# Editing a nanobody against SdhE

The binder covers a largely helical face of SdhE, an FAD assembly factor from Gammaproteobacteria, along with part of the loop near its C-terminus. Methionines and leucines lie among polar side chains on this surface.

Target sequence: MNSLDPTALRRIKWRCRRGMLELDMMLQSFFEQRFENLDCQQQQMFTRLLDYPDQSLLEWLSGAPIDADKDVRDIVEQLRHFSSAGA

Starting nanobody: EVQLQASGGGFVQPGGSLRLSCAASGATISTKPMGWFRQAPGKEREFVSAILPGSPDMHYYADSVKGRFTISRDNSKNTVYLQMNSLRAEDTATYYCAWLKGFFLGDSNLYWGQGTQVTVSS

The predicted pose of the binder on its target:
Amino acid sequence: MNSLDPTALRRIKWRCRRGMLELDMMLQSFFEQRFENLDCQQQQMFTRLLDYPDQSLLEWLSGAPIDADKDVRDIVEQLRHFSSAGA
Amino acid sequence: EVQLQASGGGFVQPGGSLRLSCAASGATISTKPMGWFRQAPGKEREFVSAILPGSPDMHYYADSVKGRFTISRDNSKNTVYLQMNSLRAEDTATYYCAWLKGFFLGDSNLYWGQGTQVTVSS
Repeated sequence: MNSLDPTALRRIKWRCRRGMLELDMMLQSFFEQRFENLDCQQQQMFTRLLDYPDQSLLEWLSGAPIDADKDVRDIVEQLRHFSSAGA
Repeated sequence: EVQLQASGGGFVQPGGSLRLSCAASGATISTKPMGWFRQAPGKEREFVSAILPGSPDMHYYADSVKGRFTISRDNSKNTVYLQMNSLRAEDTATYYCAWLKGFFLGDSNLYWGQGTQVTVSS
């Protein structure tokens, strides 16, 4: 059961705006379609991912090796799955 | 097999309008990120516009077309549209409808339909 107040959700939504078209589309789409269905730990990991530089996010989401801890790697894998699956 | 059929291109004078259509078969587009790209002779394909599923749907445009082009989707017809207003000579290109299956993070993440020619000339 995952519950965030509306203010927290608006802040996270705002942070998905990176000013780079590819990242904006991916992050905003994932937030809109999947974020509220994530458990609390996964939501925290996504939020921490948003602290990374745009270049790191772009490279990882484009398929580059993920040079980061397990929590970051796990959430990047979920984003890659979201983008590739139509699943 | 997914098939995307782009249509609606033609000849138009500067300042004119055209509406492009992209009908999809073999898959439902209501849950898919869809977009338009264009390619002029001797140039690389470039992004034009995208519509992504959301509540409401999210719309994205290249800077060169903002305010002039509008992307939309009719899920009951499984069709994406591109309304192109205030057309200019530099909009002349073959326009392609695409499924952005990897949010075009890499060319291999796009699935293309056949293009439709748009020519803007006096």

Residues are numbered sequentially along each chain, not by an antibody scheme. All structures and binding outcomes here are computed, and only experiments could confirm them. Every edit is to the binder, and the starting design is the first running best.

## L52M

Can methionine replace leucine in CDR2? The variant scores below the running best. L52 packs against target M25, whereas the methionine version has no reliable pose. Leucine's branched, less flexible shape may fit better.

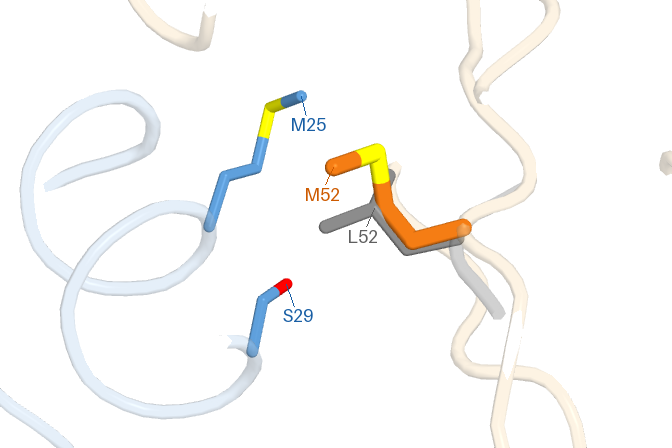
L52M near target M25 and S29, with the old side chain gray, the new one orange and target residues blue. Throughout, dashed lines are the polar contacts of just the one model drawn; the discussion ignores those that don't recur across predictions.

## L100G, G102D and L105I

What happens when CDR3 takes L100G, G102D and L105I together? The result scores far below the running best. Originally, L100 grazes target M25, G102 grazes target S83, and L105 rests on target E22. No dependable pose remains, so the loss cannot be assigned to any one edit.

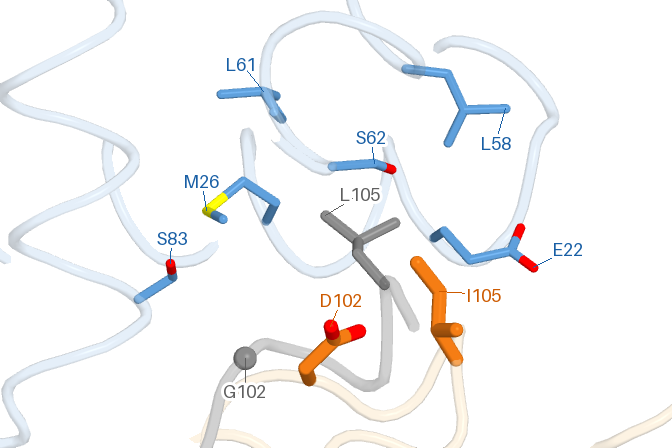
L105I and G102D laid onto the earlier pose, near target E22, M26 and S83.

## K101P, F103Y and F104G

How does CDR3 fare with K101P, F103Y and F104G? It scores below the running best, with an uncertain pose. K101 only skims the target, but F103 packs on target M25, M26, S29, F82 and S83, and F104 on target L21, E22 and M25. Adding a hydroxyl, removing a ring or constraining the backbone could each be responsible.

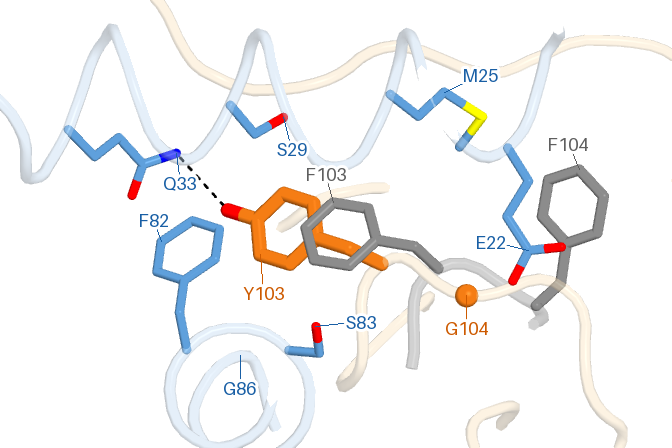
F103Y and F104G near target E22, M25, S29 and F82.

## M58Y, F104W and L105H

Does the interface suit the rings of M58Y, F104W and L105H? This combination scores far below the running best. Binder M58 in CDR2 lies against target Q28, S29 and E32, while F104 and L105 both meet target E22. Crowding is plausible, but there is no trustworthy pose to show it.

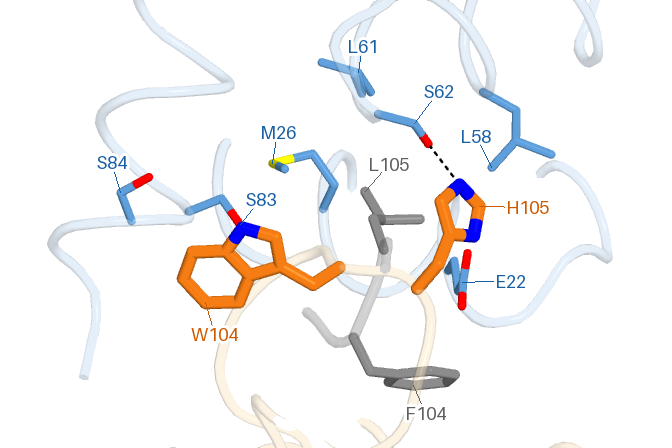
F104W and L105H near target E22, M26, L58 and L61.

## G106P

What does G106P do in CDR3? It scores far below the running best and leaves the pose unresolved. G106 has no stable target contact, so contacts offer no explanation. The loop may need a backbone shape that proline cannot adopt.

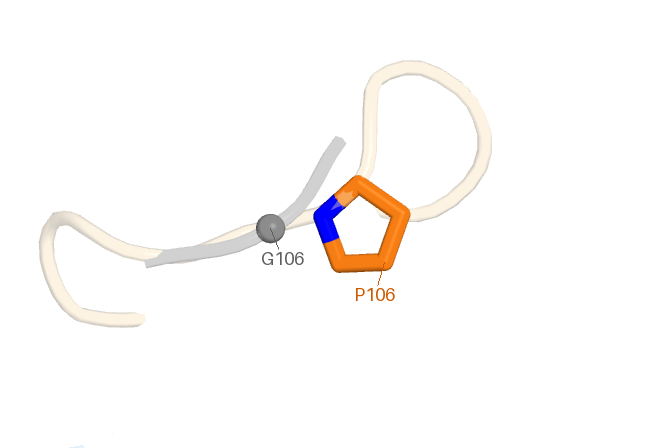
G106P laid onto the earlier pose, with no target residue close enough to draw.

## A50G

Does removing a methyl group with A50G matter? The variant scores below the running best. A50 in CDR2 only brushes target M25, yet the glycine version cannot be placed confidently. The methyl may support neighbouring binder side chains.

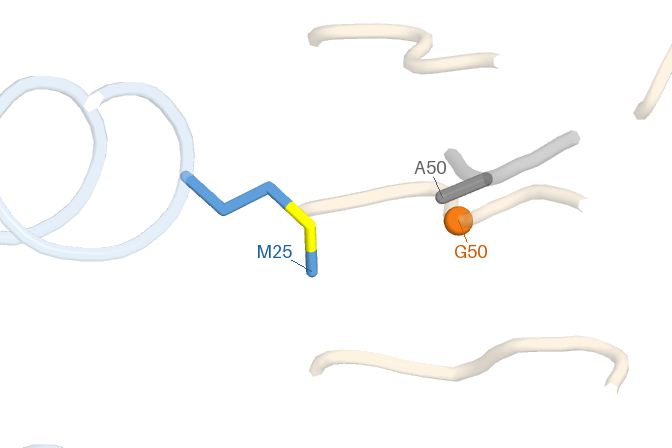
A50G beside target M25.

## K101N

How about K101N, a shorter, neutral residue in CDR3? It scores below the running best. Lysine lightly touches target S83 and S84, and asparagine yields no reliable pose. Such faint contacts do not account for the drop.

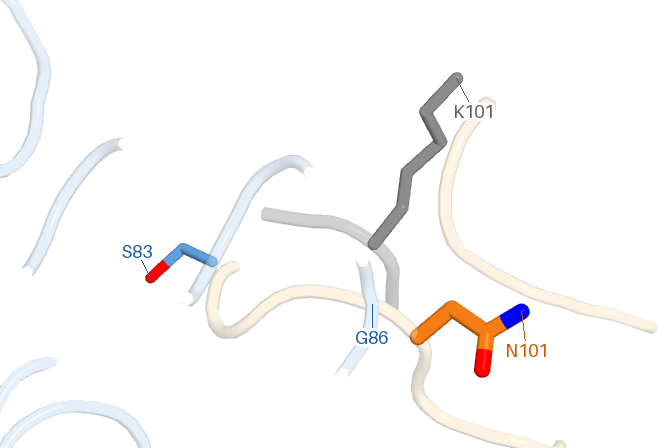
K101N near target S83 and G86.

## M58L

What comes of M58L in CDR2? It scores above the running best and is carried forward. Leucine keeps methionine's contacts with target Q28, S29 and E32, perhaps fitting their carbon atoms more snugly. Elsewhere, binder F104 leaves target M25 and gains target L58, L61 and S62, so the benefit may be partly indirect.

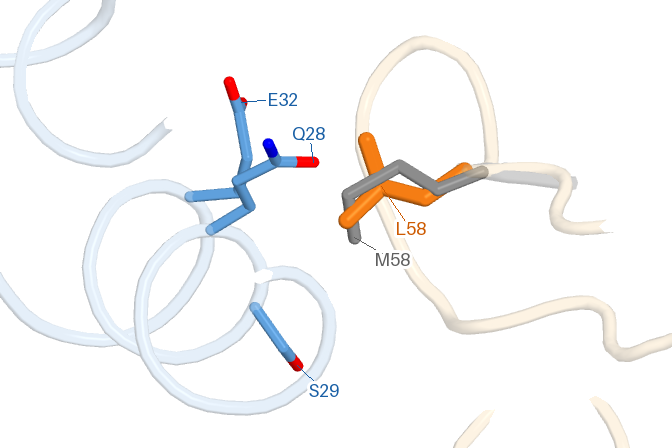
M58L against target Q28, S29 and E32.

## P33W, K101I and F104L

How do P33W in CDR1 and K101I and F104L in CDR3 work together? They score above the running best, and all three are kept. P33 has no steady contact, whereas W33 packs on target M25 and F82. I101 loses lysine's light contacts, and L104 merely grazes target E22, L58 and S62, where phenylalanine packed closely. Binder F103 moves from target F82 and S83 toward E22. New hydrophobic packing by tryptophan is a possible cause, but this variant does not isolate it.

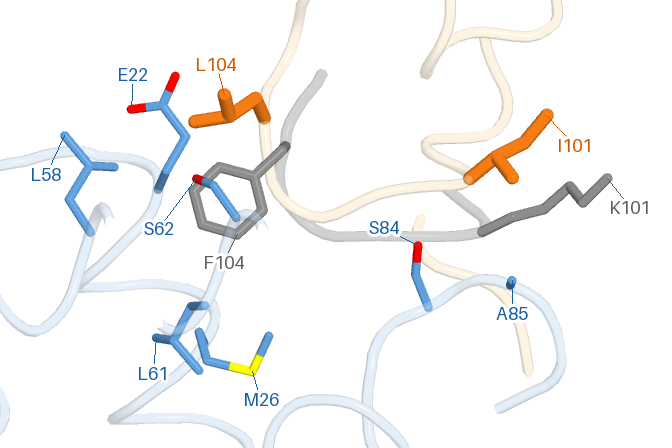
F104L and K101I near target E22, L58, S62 and S84.

## F103M

Can methionine stand in for the ring at binder position 103? F103M scores far below the running best. F103 now spans target E22, L23, M26, L58 and L61, while methionine retains only M26 and L61. A thin, flexible chain seems to cover this mostly hydrophobic patch poorly.

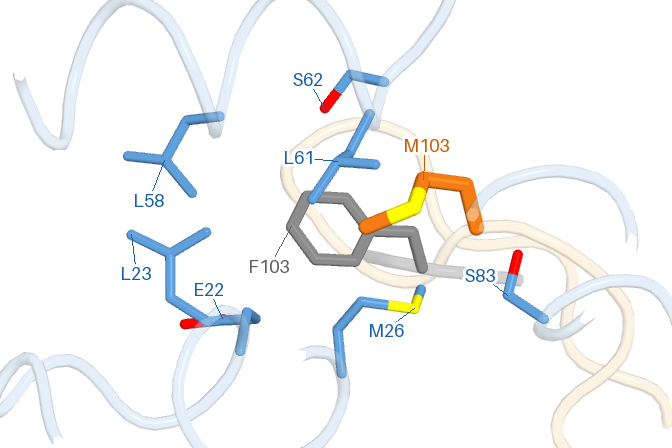
F103M among target E22, L23, M26, L58 and L61.

## L100I

What follows when L100I moves a side-chain branch in CDR3? The variant scores above the running best and takes its place. L100 packs on target M25 by this stage, yet isoleucine only brushes it. Contacts do not explain the gain; branching nearer the backbone might steady the loop.

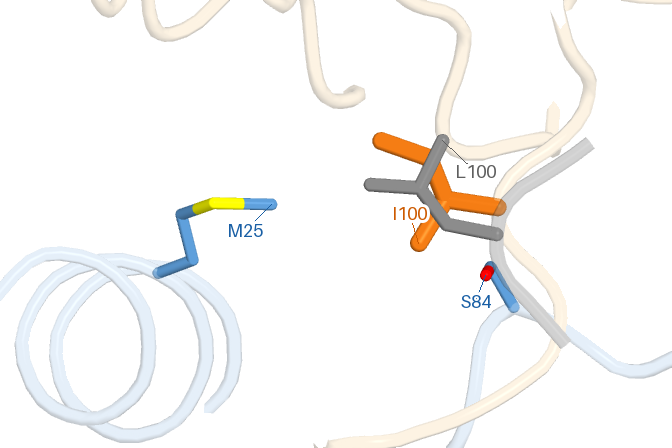
L100I near target M25 and S84.

## L52E, S55R and F103Y

What about L52E and S55R in CDR2, combined with F103Y? The trio scores far below the running best, without a dependable pose. L52 packs on target M25, S55 skims target E32, and F103 covers the patch around target M26. A charge or hydroxyl could be costly to bury on these nonpolar surfaces, though the edits cannot be separated.

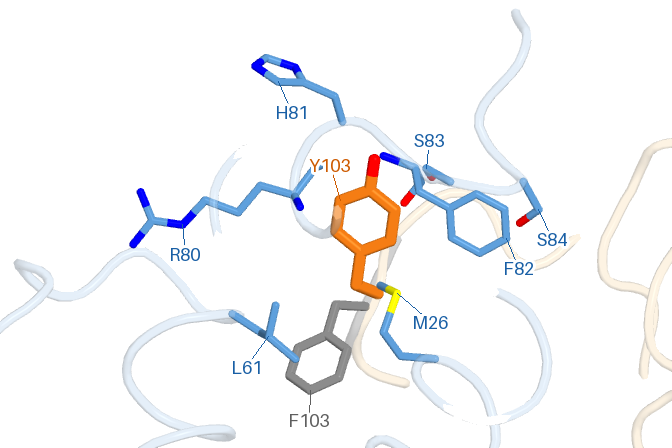
F103Y laid onto the earlier pose, near target M26, L61 and F82.

## W33P, L58M and L104F

What if W33P, L58M and L104F restore three starting residues? The design scores far below the running best. Proline gives up W33's current packing on target M25, M26 and S29. Binder M58 keeps leucine's partners, and F104 regains close contact around target L58 and L61, while binder F103 loses target E22, L23 and L58 and shifts toward M25 and S83. The two phenylalanines may compete for one patch, but no single reversal is isolated.

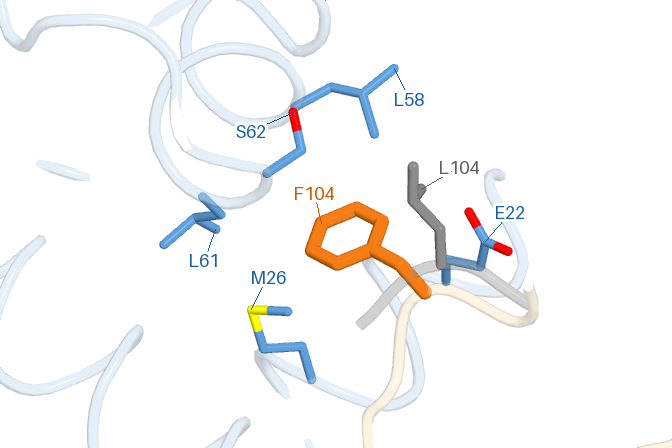
L104F near target E22, M26, L58, L61 and S62.

## W33I

Is isoleucine enough at this CDR1 position? W33I scores far below the running best. Tryptophan lies across target M25, M26 and S29, whereas isoleucine gives no confident placement. This single edit suggests that the broad ring matters beyond being hydrophobic.

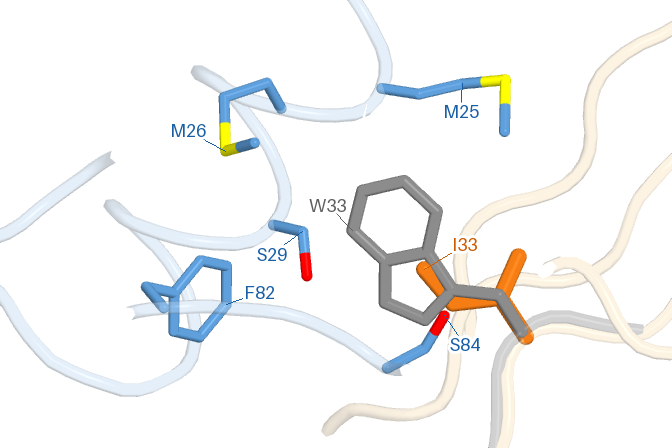
W33I laid onto the earlier pose, near target M25, M26 and S29.

## F103L

How does leucine do at binder position 103? F103L scores below the running best. It keeps target M26 and gains M25, but loses E22, L23, L58 and L61. Binder W33 also leaves target M25, and L105 leaves target E22. Leucine appears too small to span the ring's patch.

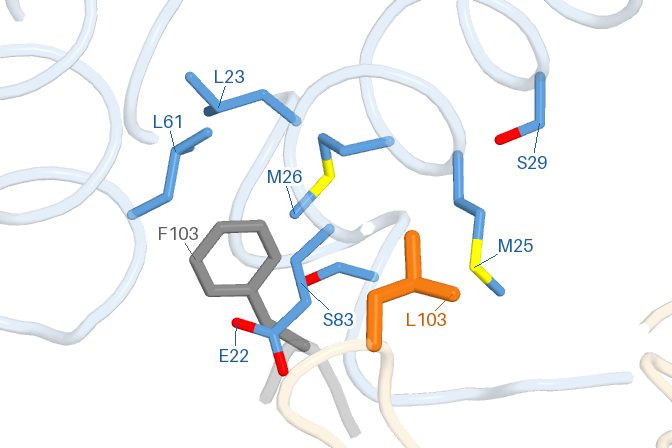
F103L near target L23, M25, M26 and L61.

## K32Y, I101V and L104M

What do K32Y in CDR1 and I101V and L104M in CDR3 change? The variant scores about level with the running best, which stays. Y32 packs on target G86, which lysine only grazes, and M104 presses closer than leucine to target E22 and L58. Valine, like isoleucine, just brushes target S83 and S84. The closer packing brings no net predicted gain.

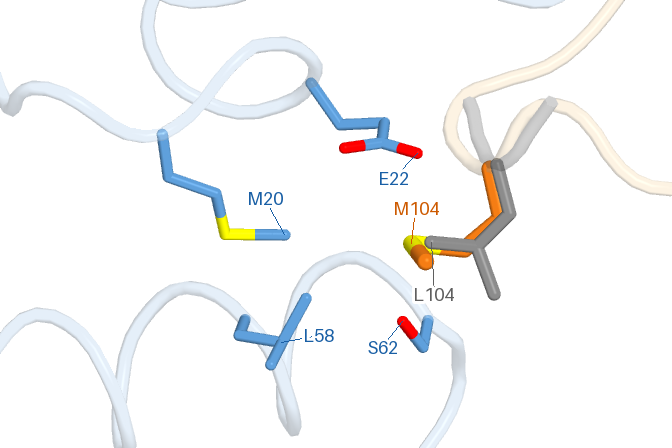
L104M near target M20, E22, L58 and S62.

## F103I

Does isoleucine suit binder position 103? F103I scores below the running best. It holds target E22, M26 and L61 but misses L23 and L58, as methionine and leucine do. Binder L104 gains target S62, while L105 loses target E22. Again, the ring's reach seems to count.

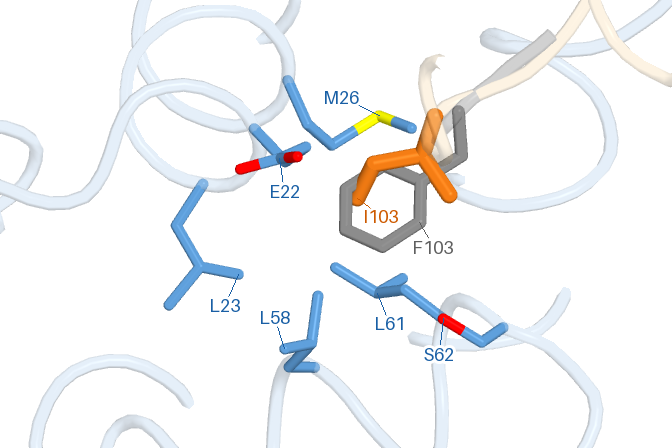
F103I among target E22, L23, M26, L58 and L61.

## What SdhE wants from a binder

The best design overall carries P33W, M58L, L100I, K101I and F104L. It scores far above the start, and its predicted interface is moderately confident.

Final sequence: EVQLQASGGGFVQPGGSLRLSCAASGATISTKWMGWFRQAPGKEREFVSAILPGSPDLHYYADSVKGRFTISRDNSKNTVYLQMNSLRAEDTATYYCAWIIGFLLGDSNLYWGQGTQVTVSS

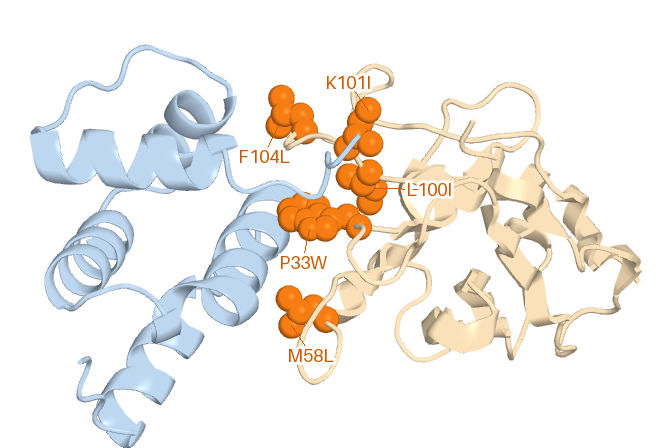
The final complex, with the target pale blue, the binder pale orange and side chains that differ from the start as orange spheres.

The predictions favor two aromatic anchors on the binder: tryptophan at 33 over target M25, M26 and S29, and phenylalanine at 103 over target E22, L23, M26, L58 and L61. Around them, they favor leucine at binder 52 against target M25, leucine at binder 58 along target Q28, S29 and E32, and isoleucine at binder 100. Leucine or methionine appears acceptable at binder 104.

Other modelled contacts persist from the start without being tested alone. Binder F47 packs on target L21, L105 rests on target E22, Y60 hydrogen-bonds to target Q28, and P53 makes a backbone hydrogen bond with target Q33.

The predictions argue against aliphatic replacements for either anchor, and against L52M, A50G, K101N and G106P in the starting design. Tyrosine at binder 103 and charge at binder 52 look unpromising, though both appear only alongside other edits. Overall, the predictions favor well-shaped hydrophobic side chains around target M25 and M26 over simply adding contacts.